# Tuning a minibinder against a bacterial IS200-like protein

The target is a bacterial transposase IS200-like domain-containing protein. Its binding site is mostly helical, with aromatic side chains among acidic and basic ones.

Target sequence: MARLPRFVMPGYPQHVIQRGNNRQQILFEEEDYWFIWDKLGVAAEKFQCDIHAYVLMPNHFHLLLTPYMENGIGKLMQYVGRYYVQYFNGRHERRGTLWEGRYRATLVDPRNHLLTVAHYIESNPVRAGLVPSASEYGWSSYGGNAEGVEDRLVKPHHEYERLGRSAKARRERYAEEAARPLDEAMLKRIRDSTNKAWALGSPEFCQEIESLLNRRALPRPRGGDRRSEAYRRSAGLL

Starting minibinder, 78 residues: MTREEAFEELREILRGTRLRRGIAVEDDPERFIRYAEFLLHMARIFDSREDKIDVFGVENDEELDALLAAARRVAASR

The predicted pose of the binder on its target:
Amino acid sequence: MARLPRFVMPGYPQHVIQRGNNRQQILFEEEDYWFIWDKLGVAAEKFQCDIHAYVLMPNHFHLLLTPYMENGIGKLMQYVGRYYVQYFNGRHERRGTLWEGRYRATLVDPRNHLLTVAHYIESNPVRAGLVPSASEYGWSSYGGNAEGVEDRLVKPHHEYERLGRSAKARRERYAEEAARPLDEAMLKRIRDSTNKAWALGSPEFCQEIESLLNRRALPRPRGGDRRSEAYRRSAGLL
Amino acid sequence: MTREEAFEELREILRGTRLRRGIAVEDDPERFIRYAEFLLHMARIFDSREDKIDVFGVENDEELDALLAAARRVAASR
């Protein structure tokens, strides 16, 4: 089945995932992480994207970012993917494809879910068993967002800035919220929306997106009239 | 040129480029030297000057040459 078209509209934050083919490892040594980090920075500036959160995992990476030009995320991902393959093949003396197809992306309701998705991304190394806490993983935005570490890749979103009037207040509040575990229902919503390229948000946000992009933004229920206003309210879609 | 002067030269150039390093490699001299060596390795992997300019996020040949010269001085400070 063909995937739904990607969201290309500027100004809307998205959660993006790119994986290695067959979930194989794509980042083996520190220099590999340096390369992809540097290319993300170059591409973000070149294609006018603000990266709000990220994690570089051995076999995949996540971004939470907002494009400010048409198809900015698509151009960023093409740039990074192309140069990383060339680097990886040259560095590790191999040939062939590296990526498991197209990147996955979902729109994120900034007011209701942006910070939750940022915490989801930055806690990935903990859930994967790589480190006991997010502060111990060096290849994520956690240090920049929560601990005051300089991270030139990270650009705060307005919802992050609203956490406090000073940088210290913002990072302390962010760290407080990050310390609360994500419940299993929220983890499932985030994973499902990203894997199926749907929007993650309130019903109002999703209706706005559907009207702007003339495409479906929420999971289709099994059977029945999926356009019914009564159904959408009763399904509790967020 | 001293090691510290070479380090500061490369730091200044990196601040002025599109490269977006988020990990504090500058806090450890050995890691900073390894980062300089990494930049030189990238220049060997990407053969054409056009690819180098794009990959390093610099604007032209002059900026590329300055970046690589600064990286060489840091690498030589080992």

All structures and binding outcomes here are predictions from modeled interfaces, not measurements. Each variant edits the baseline, the best binder so far, and replaces it only by ranking higher.

## Variant 1: I23M and R34M

Problem: Which way does predicted affinity move with I23M and R34M?

Solution: Downward. In binder helix 2, Ile23 rests against target Trp139, whereas methionine finds no steady partner. In helix 3, Met34 keeps arginine's packing on target Trp34 but loses its salt bridges to target Glu30 and Glu31. Binder Tyr35 also loses its hydrogen bond to target Asp38. Lost charge pairing is a plausible cost, though neither edit is tested alone.

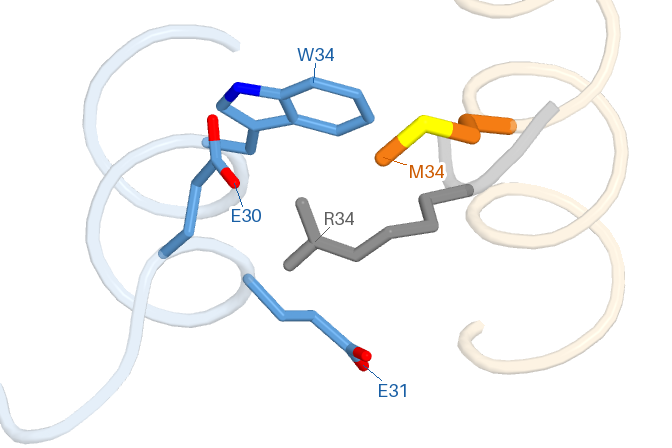
R34M beside target Glu30, Glu31 and Trp34, with the old side chain gray, the new one orange and target residues blue. The close-ups each come from a single predicted structure, whose polar contacts are dashed; the discussion ignores those that don't recur across predictions.

## Variant 2: D54L

Problem: Would D54L count as an affinity-maturing edit?

Solution: No, it erodes predicted affinity. Asp54, in binder helix 4, forms a salt bridge with target Lys46 and hydrogen bonds with target Tyr79 and Tyr83. Leucine retains a backbone bond to Tyr79 and packing against Tyr83, but its hydrocarbon side chain cannot replace the polar links, which likely explains the decline.

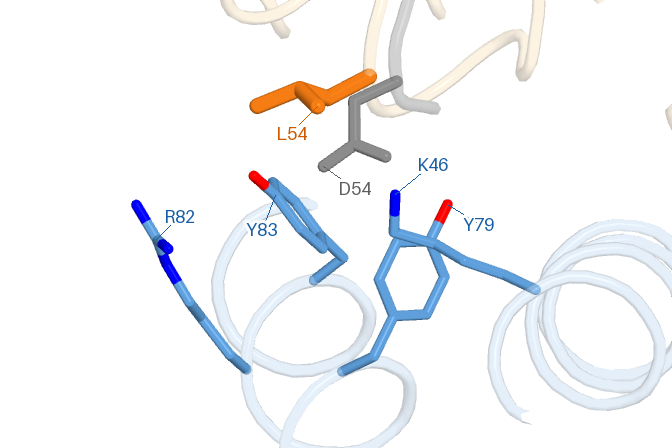
D54L with target Lys46, Tyr79, Arg82 and Tyr83.

## Variant 3: R18E

Problem: How would R18E change the interaction with the target?

Solution: It is predicted to change little, so the baseline stays. Binder loop residue Arg18 lies against target Glu45, and glutamate keeps that contact despite bringing like charges together. A positive charge therefore seems dispensable here.

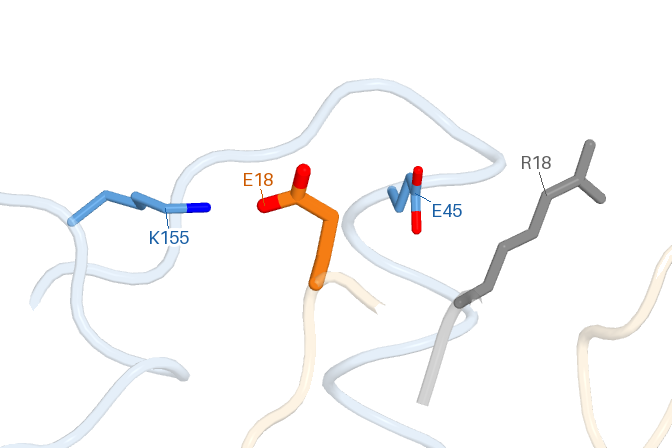
R18E near target Glu45 and Lys155, with the old binder laid onto the new pose.

## Variant 4: G22S and M42T

Problem: Where do G22S and M42T take predicted affinity?

Solution: Sharply downward. Gly22, in binder helix 2, only grazes the target around Trp37 and Arg152, while Met42, in helix 3, packs against target Phe35. The variant cannot be placed reliably, so its contacts are unknown. Serine may crowd a tight spot, or the short, branched threonine may fail to reach Phe35.

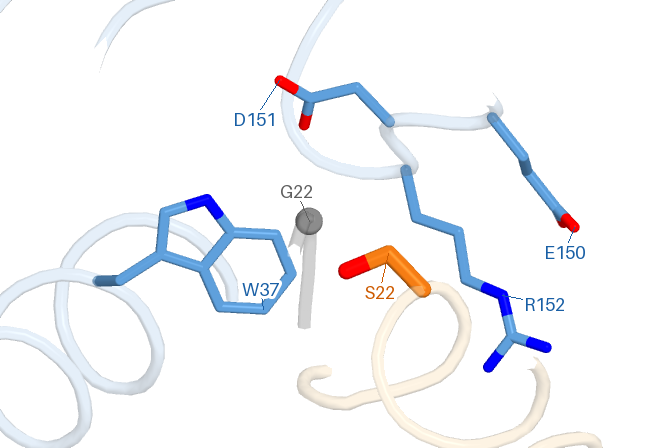
G22S laid onto the baseline pose, near target Trp37, Glu150, Asp151 and Arg152.

## Variant 5: F38D

Problem: Does F38D mature affinity?

Solution: No, predicted affinity falls steeply. Phe38, in binder helix 3, nestles against target Glu31, Trp34 and Phe35. With aspartate, no dependable binding arrangement emerges. The edit probably both removes nonpolar packing and brings a negative charge close to Glu31.

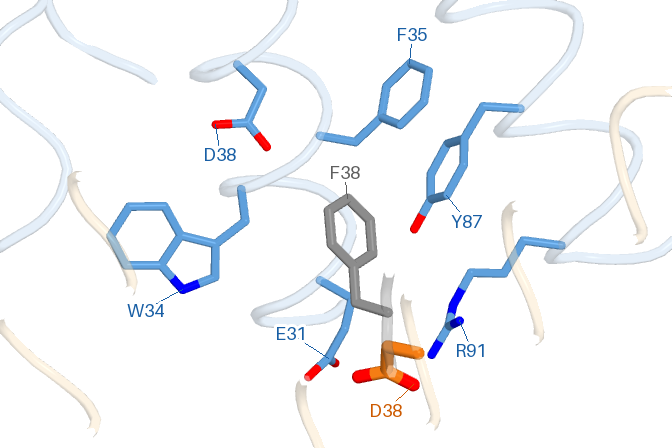
F38D among target Glu31, Trp34, Phe35 and Tyr87.

## Variant 6: D51E

Problem: What would D51E do to the interaction?

Solution: It is predicted to strengthen it. Asp51, in binder helix 4, just brushes target Tyr83 and Gln86. Glutamate forms a salt bridge with target Arg82 and a hydrogen bond with Gln86, apparently because its extra methylene brings the same charge within reach. D51E joins the baseline.

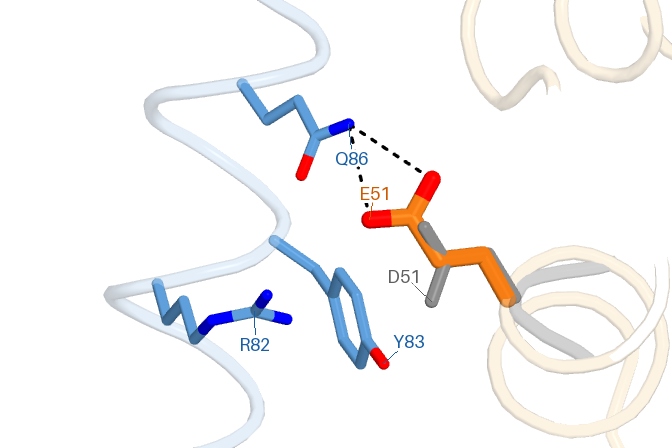
D51E with target Arg82, Tyr83 and Gln86.

## Variant 7: F38A and M42S

Problem: In which direction do F38A and M42S move computed affinity?

Solution: Far downward. Binder Phe38 contacts target Glu31, Trp34, Phe35 and Tyr87, and binder Met42, a helical turn away, also touches Phe35. Shrinking both leaves the binder's placement uncertain, presumably because helix 3 loses much of the surface that covers these rings.

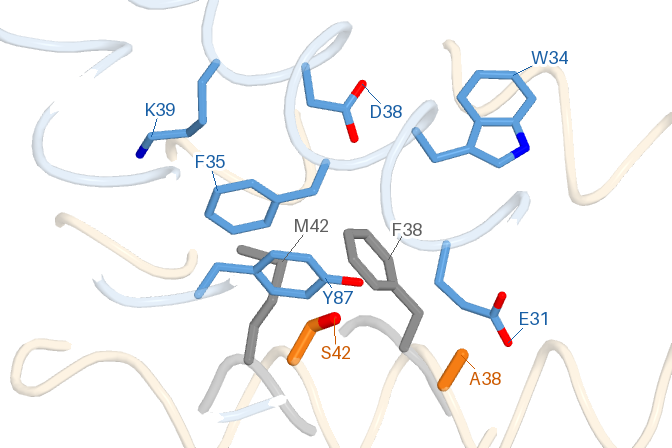
F38A and M42S facing target Glu31, Trp34, Phe35 and Tyr87.

## Variant 8: G22M

Problem: Is G22M an affinity-maturing edit?

Solution: No, it greatly erodes predicted affinity. Binder Gly22 has no steady target contact in this baseline. Methionine reaches target Trp34, but the binder shifts and its Asp54 loses the backbone hydrogen bond to target Tyr79. Glycine's small size may be what lets helix 2 settle into place.

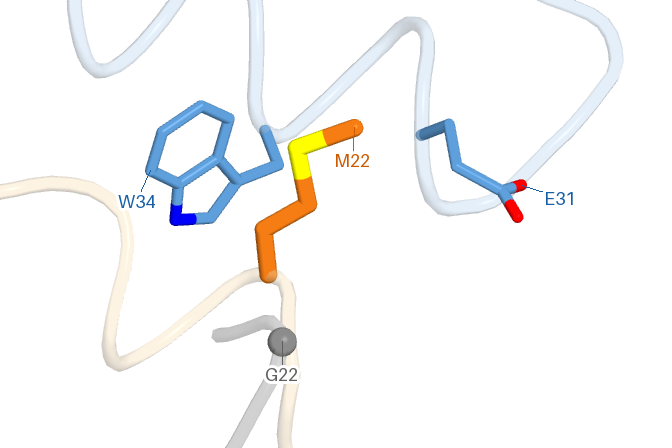
G22M near target Glu31 and Trp34, with the old binder laid onto the new pose.

## Variant 9: R21A and F38L

Problem: How would R21A and F38L alter the interaction?

Solution: They are predicted to strengthen it greatly. In binder helix 2, Arg21 lies against target Trp37 and Trp139. Alanine instead touches target Trp34 and Trp37, and the backbones of binder Ala21 and Arg20 gain hydrogen bonds to target Asp38. Binder Leu38 keeps contact with target Glu31, Trp34 and Tyr87 while giving up Phe35.

Smaller nonpolar side chains may let the backbone approach more closely, although the credit cannot be divided between the edits. Both join D51E in the baseline.

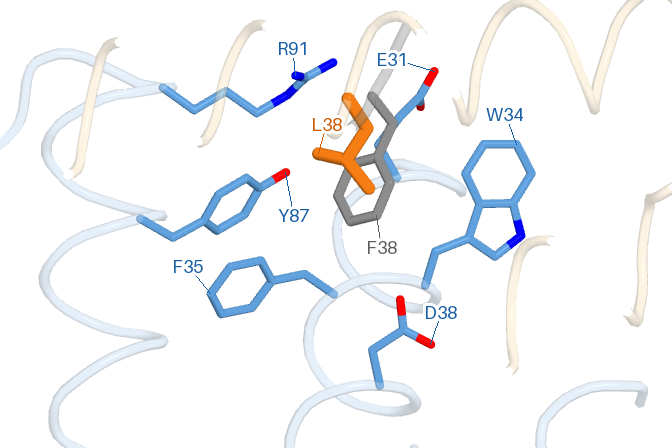
F38L among target Glu31, Trp34, Phe35 and Tyr87.

## Variant 10: H41E

Problem: Which way does H41E shift predicted affinity?

Solution: Steeply downward. His41, in binder helix 3, both packs against and hydrogen bonds to target Arg91. Glutamate might seem a natural partner for arginine, yet the variant has no trustworthy pose. The ring's shape may matter, or an acid may sit poorly near target Glu31.

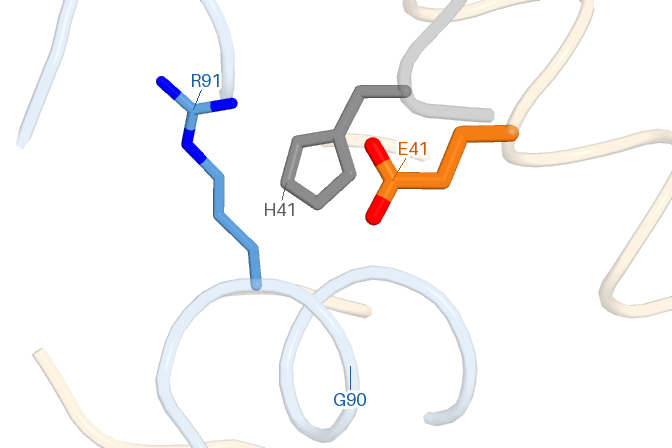
H41E laid onto the baseline pose, beside target Gly90 and Arg91.

## Variant 11: V55Y

Problem: Would V55Y mature affinity?

Solution: No, predicted affinity stays about flat. Val55, in binder helix 4, touches target Lys39 and Tyr83, and its backbone hydrogen bonds to Lys39. Tyrosine keeps these links, adding packing against target Phe35 and a backbone bond to target Tyr79. However, binder Leu38 loses touch with target Glu31, and binder Ile45 with target Tyr87 and Gly90. Gains and losses may cancel, and the baseline keeps valine.

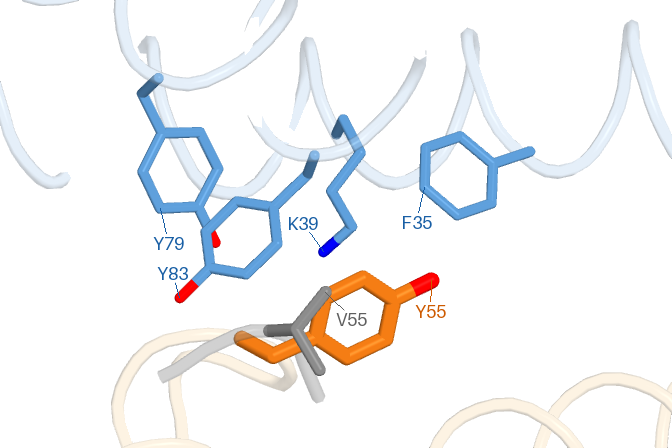
V55Y with target Phe35, Lys39, Tyr79 and Tyr83.

## Variant 12: L19K and H41D

Problem: How would L19K and H41D affect the interaction?

Solution: They are expected to weaken it severely. Binder loop residue Leu19 rests against target Asp38, and binder His41 engages target Arg91. With both replaced by charged residues, no reliable complex emerges. This echoes H41E, suggesting that acids suit position 41 poorly, though lysine may contribute too.

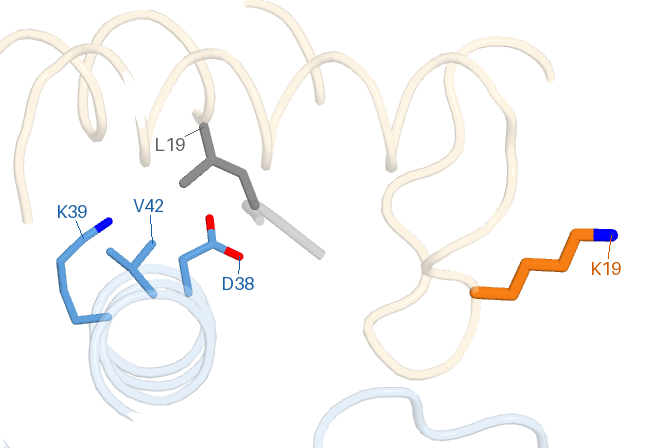
L19K laid onto the baseline pose, near target Asp38, Lys39 and Val42.

## Variant 13: R31M and F46Y

Problem: Where does modeled affinity go with R31M and F46Y?

Solution: Far downward. Arg31, in binder helix 3, forms a salt bridge with target Glu30 and leans on target Trp34. Binder loop residue Phe46 sits among target Phe35, Tyr83, Gln86 and Tyr87. The variant's pose is uncertain. Methionine cannot form the bridge, and tyrosine's hydroxyl may not fit the pocket, so either edit could be responsible.

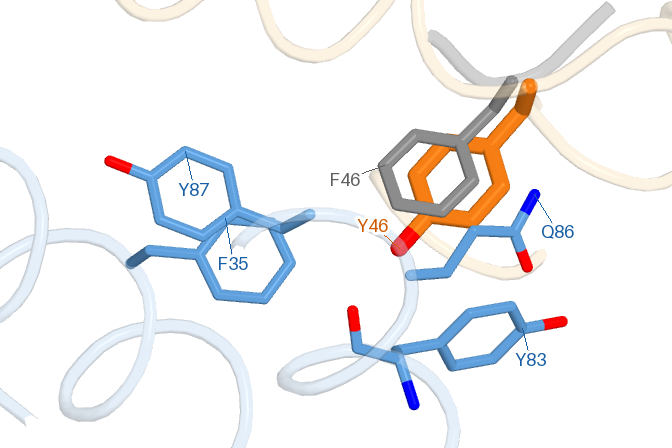
F46Y laid onto the baseline pose, among target Phe35, Tyr83, Gln86 and Tyr87.

## Variant 14: F46W and E51F

Problem: Do F46W and E51F amount to affinity maturation?

Solution: No, predicted affinity drops sharply. Binder Phe46 occupies its aromatic pocket, while binder Glu51, in this baseline, touches target Tyr83 and hydrogen bonds to target Gln86. Neither replacement holds a steady target contact, and binder Ala21 and Val55 lose packing too. Tryptophan may be too bulky, and phenylalanine cannot supply glutamate's hydrogen bond.

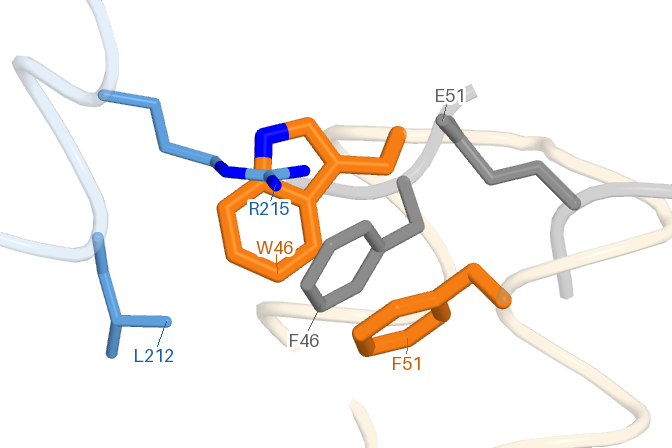
F46W and E51F with target Leu212 and Arg215, the old binder laid onto the new pose.

## Variant 15: L19S and R31K

Problem: What would L19S and R31K do to the interaction?

Solution: They are predicted to weaken it greatly. Binder Leu19 contacts target Asp38, and binder Arg31 contacts target Glu30 and Trp34, but their replacements cannot be positioned with confidence. Serine offers less packing surface, while lysine keeps the charge without arginine's flat guanidinium group. Either difference could matter.

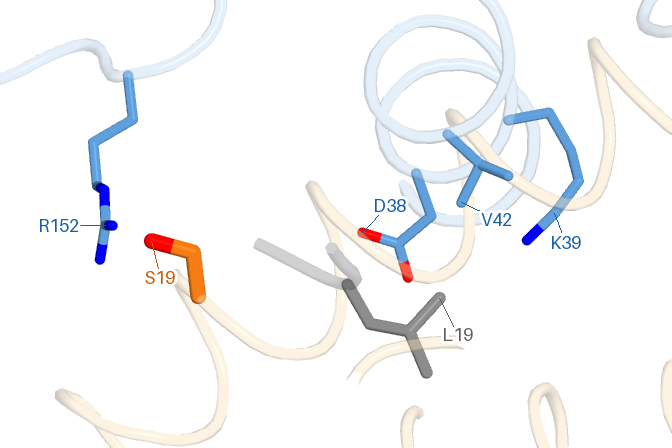
L19S laid onto the baseline pose, near target Asp38, Lys39, Val42 and Arg152.

## Variant 16: R18Y

Problem: In which direction does R18Y move predicted affinity?

Solution: Sharply downward. In this baseline, binder Arg18 lies along target Val42 and Glu45, forming a salt bridge with the latter. Tyrosine instead meets target Trp37 in a shifted pose, and binder Leu19 and Arg20 lose their links to target Asp38. Since glutamate is tolerated on an earlier baseline, the bulky ring is a likelier cause than the missing charge.

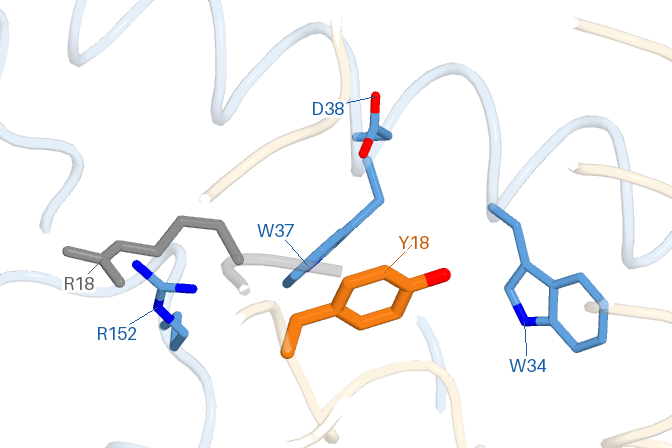
R18Y near target Trp34, Trp37, Asp38 and Arg152, with the old binder laid onto the new pose.

## Variant 17: R20N and F46D

Problem: Would R20N and F46D be affinity-maturing edits?

Solution: No, they severely erode computed affinity. Arg20, in binder helix 2, lies against target Trp37 and the like-charged Arg152, with its backbone bonded to target Asp38. The variant yields no convincing pose. Replacing binder Phe46 with an acid in an aromatic pocket is probably costly, though the shorter Asn20 may also sacrifice packing.

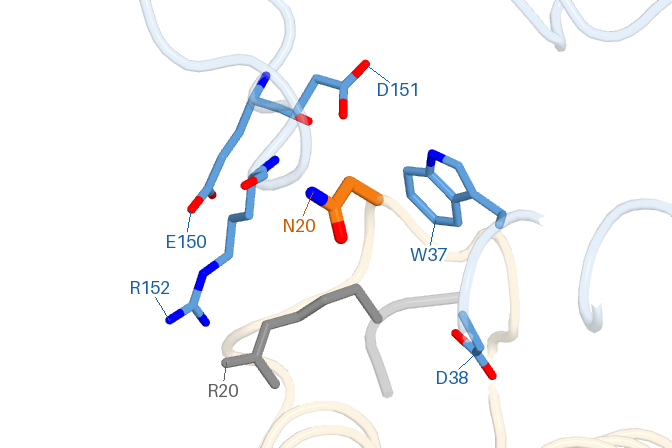
R20N laid onto the baseline pose, near target Trp37, Asp38 and Arg152.

## Variant 18: M42L

Problem: How would M42L change the interaction?

Solution: It is predicted to weaken it greatly. Binder Met42 rests against target Phe35, and with leucine the binder has no reliable placement. That contact alone does not explain so large an effect. Perhaps the space suits a flexible, unbranched chain.

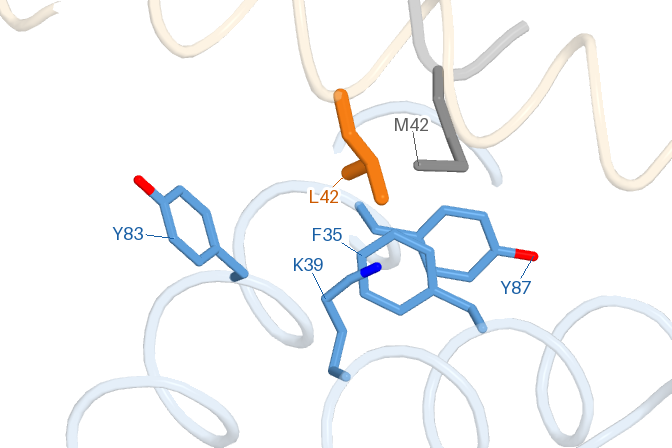
M42L laid onto the baseline pose, near target Phe35, Lys39, Tyr83 and Tyr87.

## The resulting design

The best design overall is variant 9, carrying R21A, F38L and D51E. It is predicted to bind far better than the start, with a confidently modeled interface.

Final sequence: MTREEAFEELREILRGTRLRAGIAVEDDPERFIRYAELLLHMARIFDSREEKIDVFGVENDEELDALLAAARRVAASR

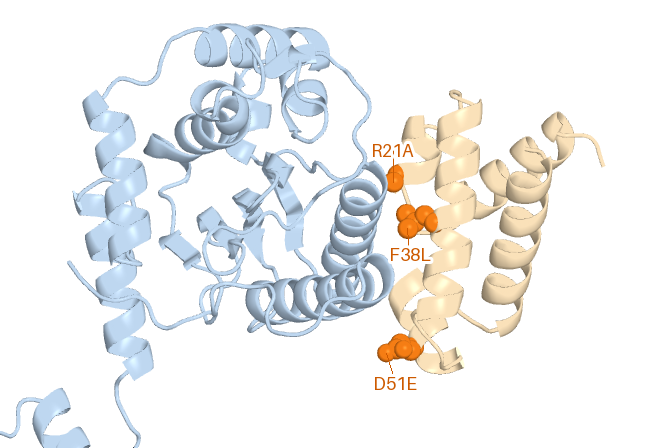
The whole final complex, with the target pale blue, the binder pale orange and the side chains changed by R21A, F38L and D51E as orange spheres.

## What this target wants

The predictions favor closely fitted nonpolar side chains over the target's Trp34, Phe35, Tyr83 and Tyr87. On the binder, that means leucine at 38 (tested together with alanine at 21), methionine at 42 and phenylalanine at 46. Small residues at binder positions 21 and 22 appear to help the backbone reach target Asp38, where binder Leu19 also packs.

Around this core, they favor matched polar partners: binder Arg31 and Arg34 at the target's Glu30 and Glu31 patch, His41 against target Arg91, Glu51 reaching target Gln86, and Asp54 pairing with target Lys46. Support for binder Leu19, Arg31, Arg34 and Phe46 comes only from paired edits, so it is less certain.

Binder position 55 accepts valine or tyrosine, and position 18 tolerates glutamate on the starting design. The predictions disfavor acids at 38 or 41, leucine at 42 or 54, bulk at 22 and tyrosine at 18.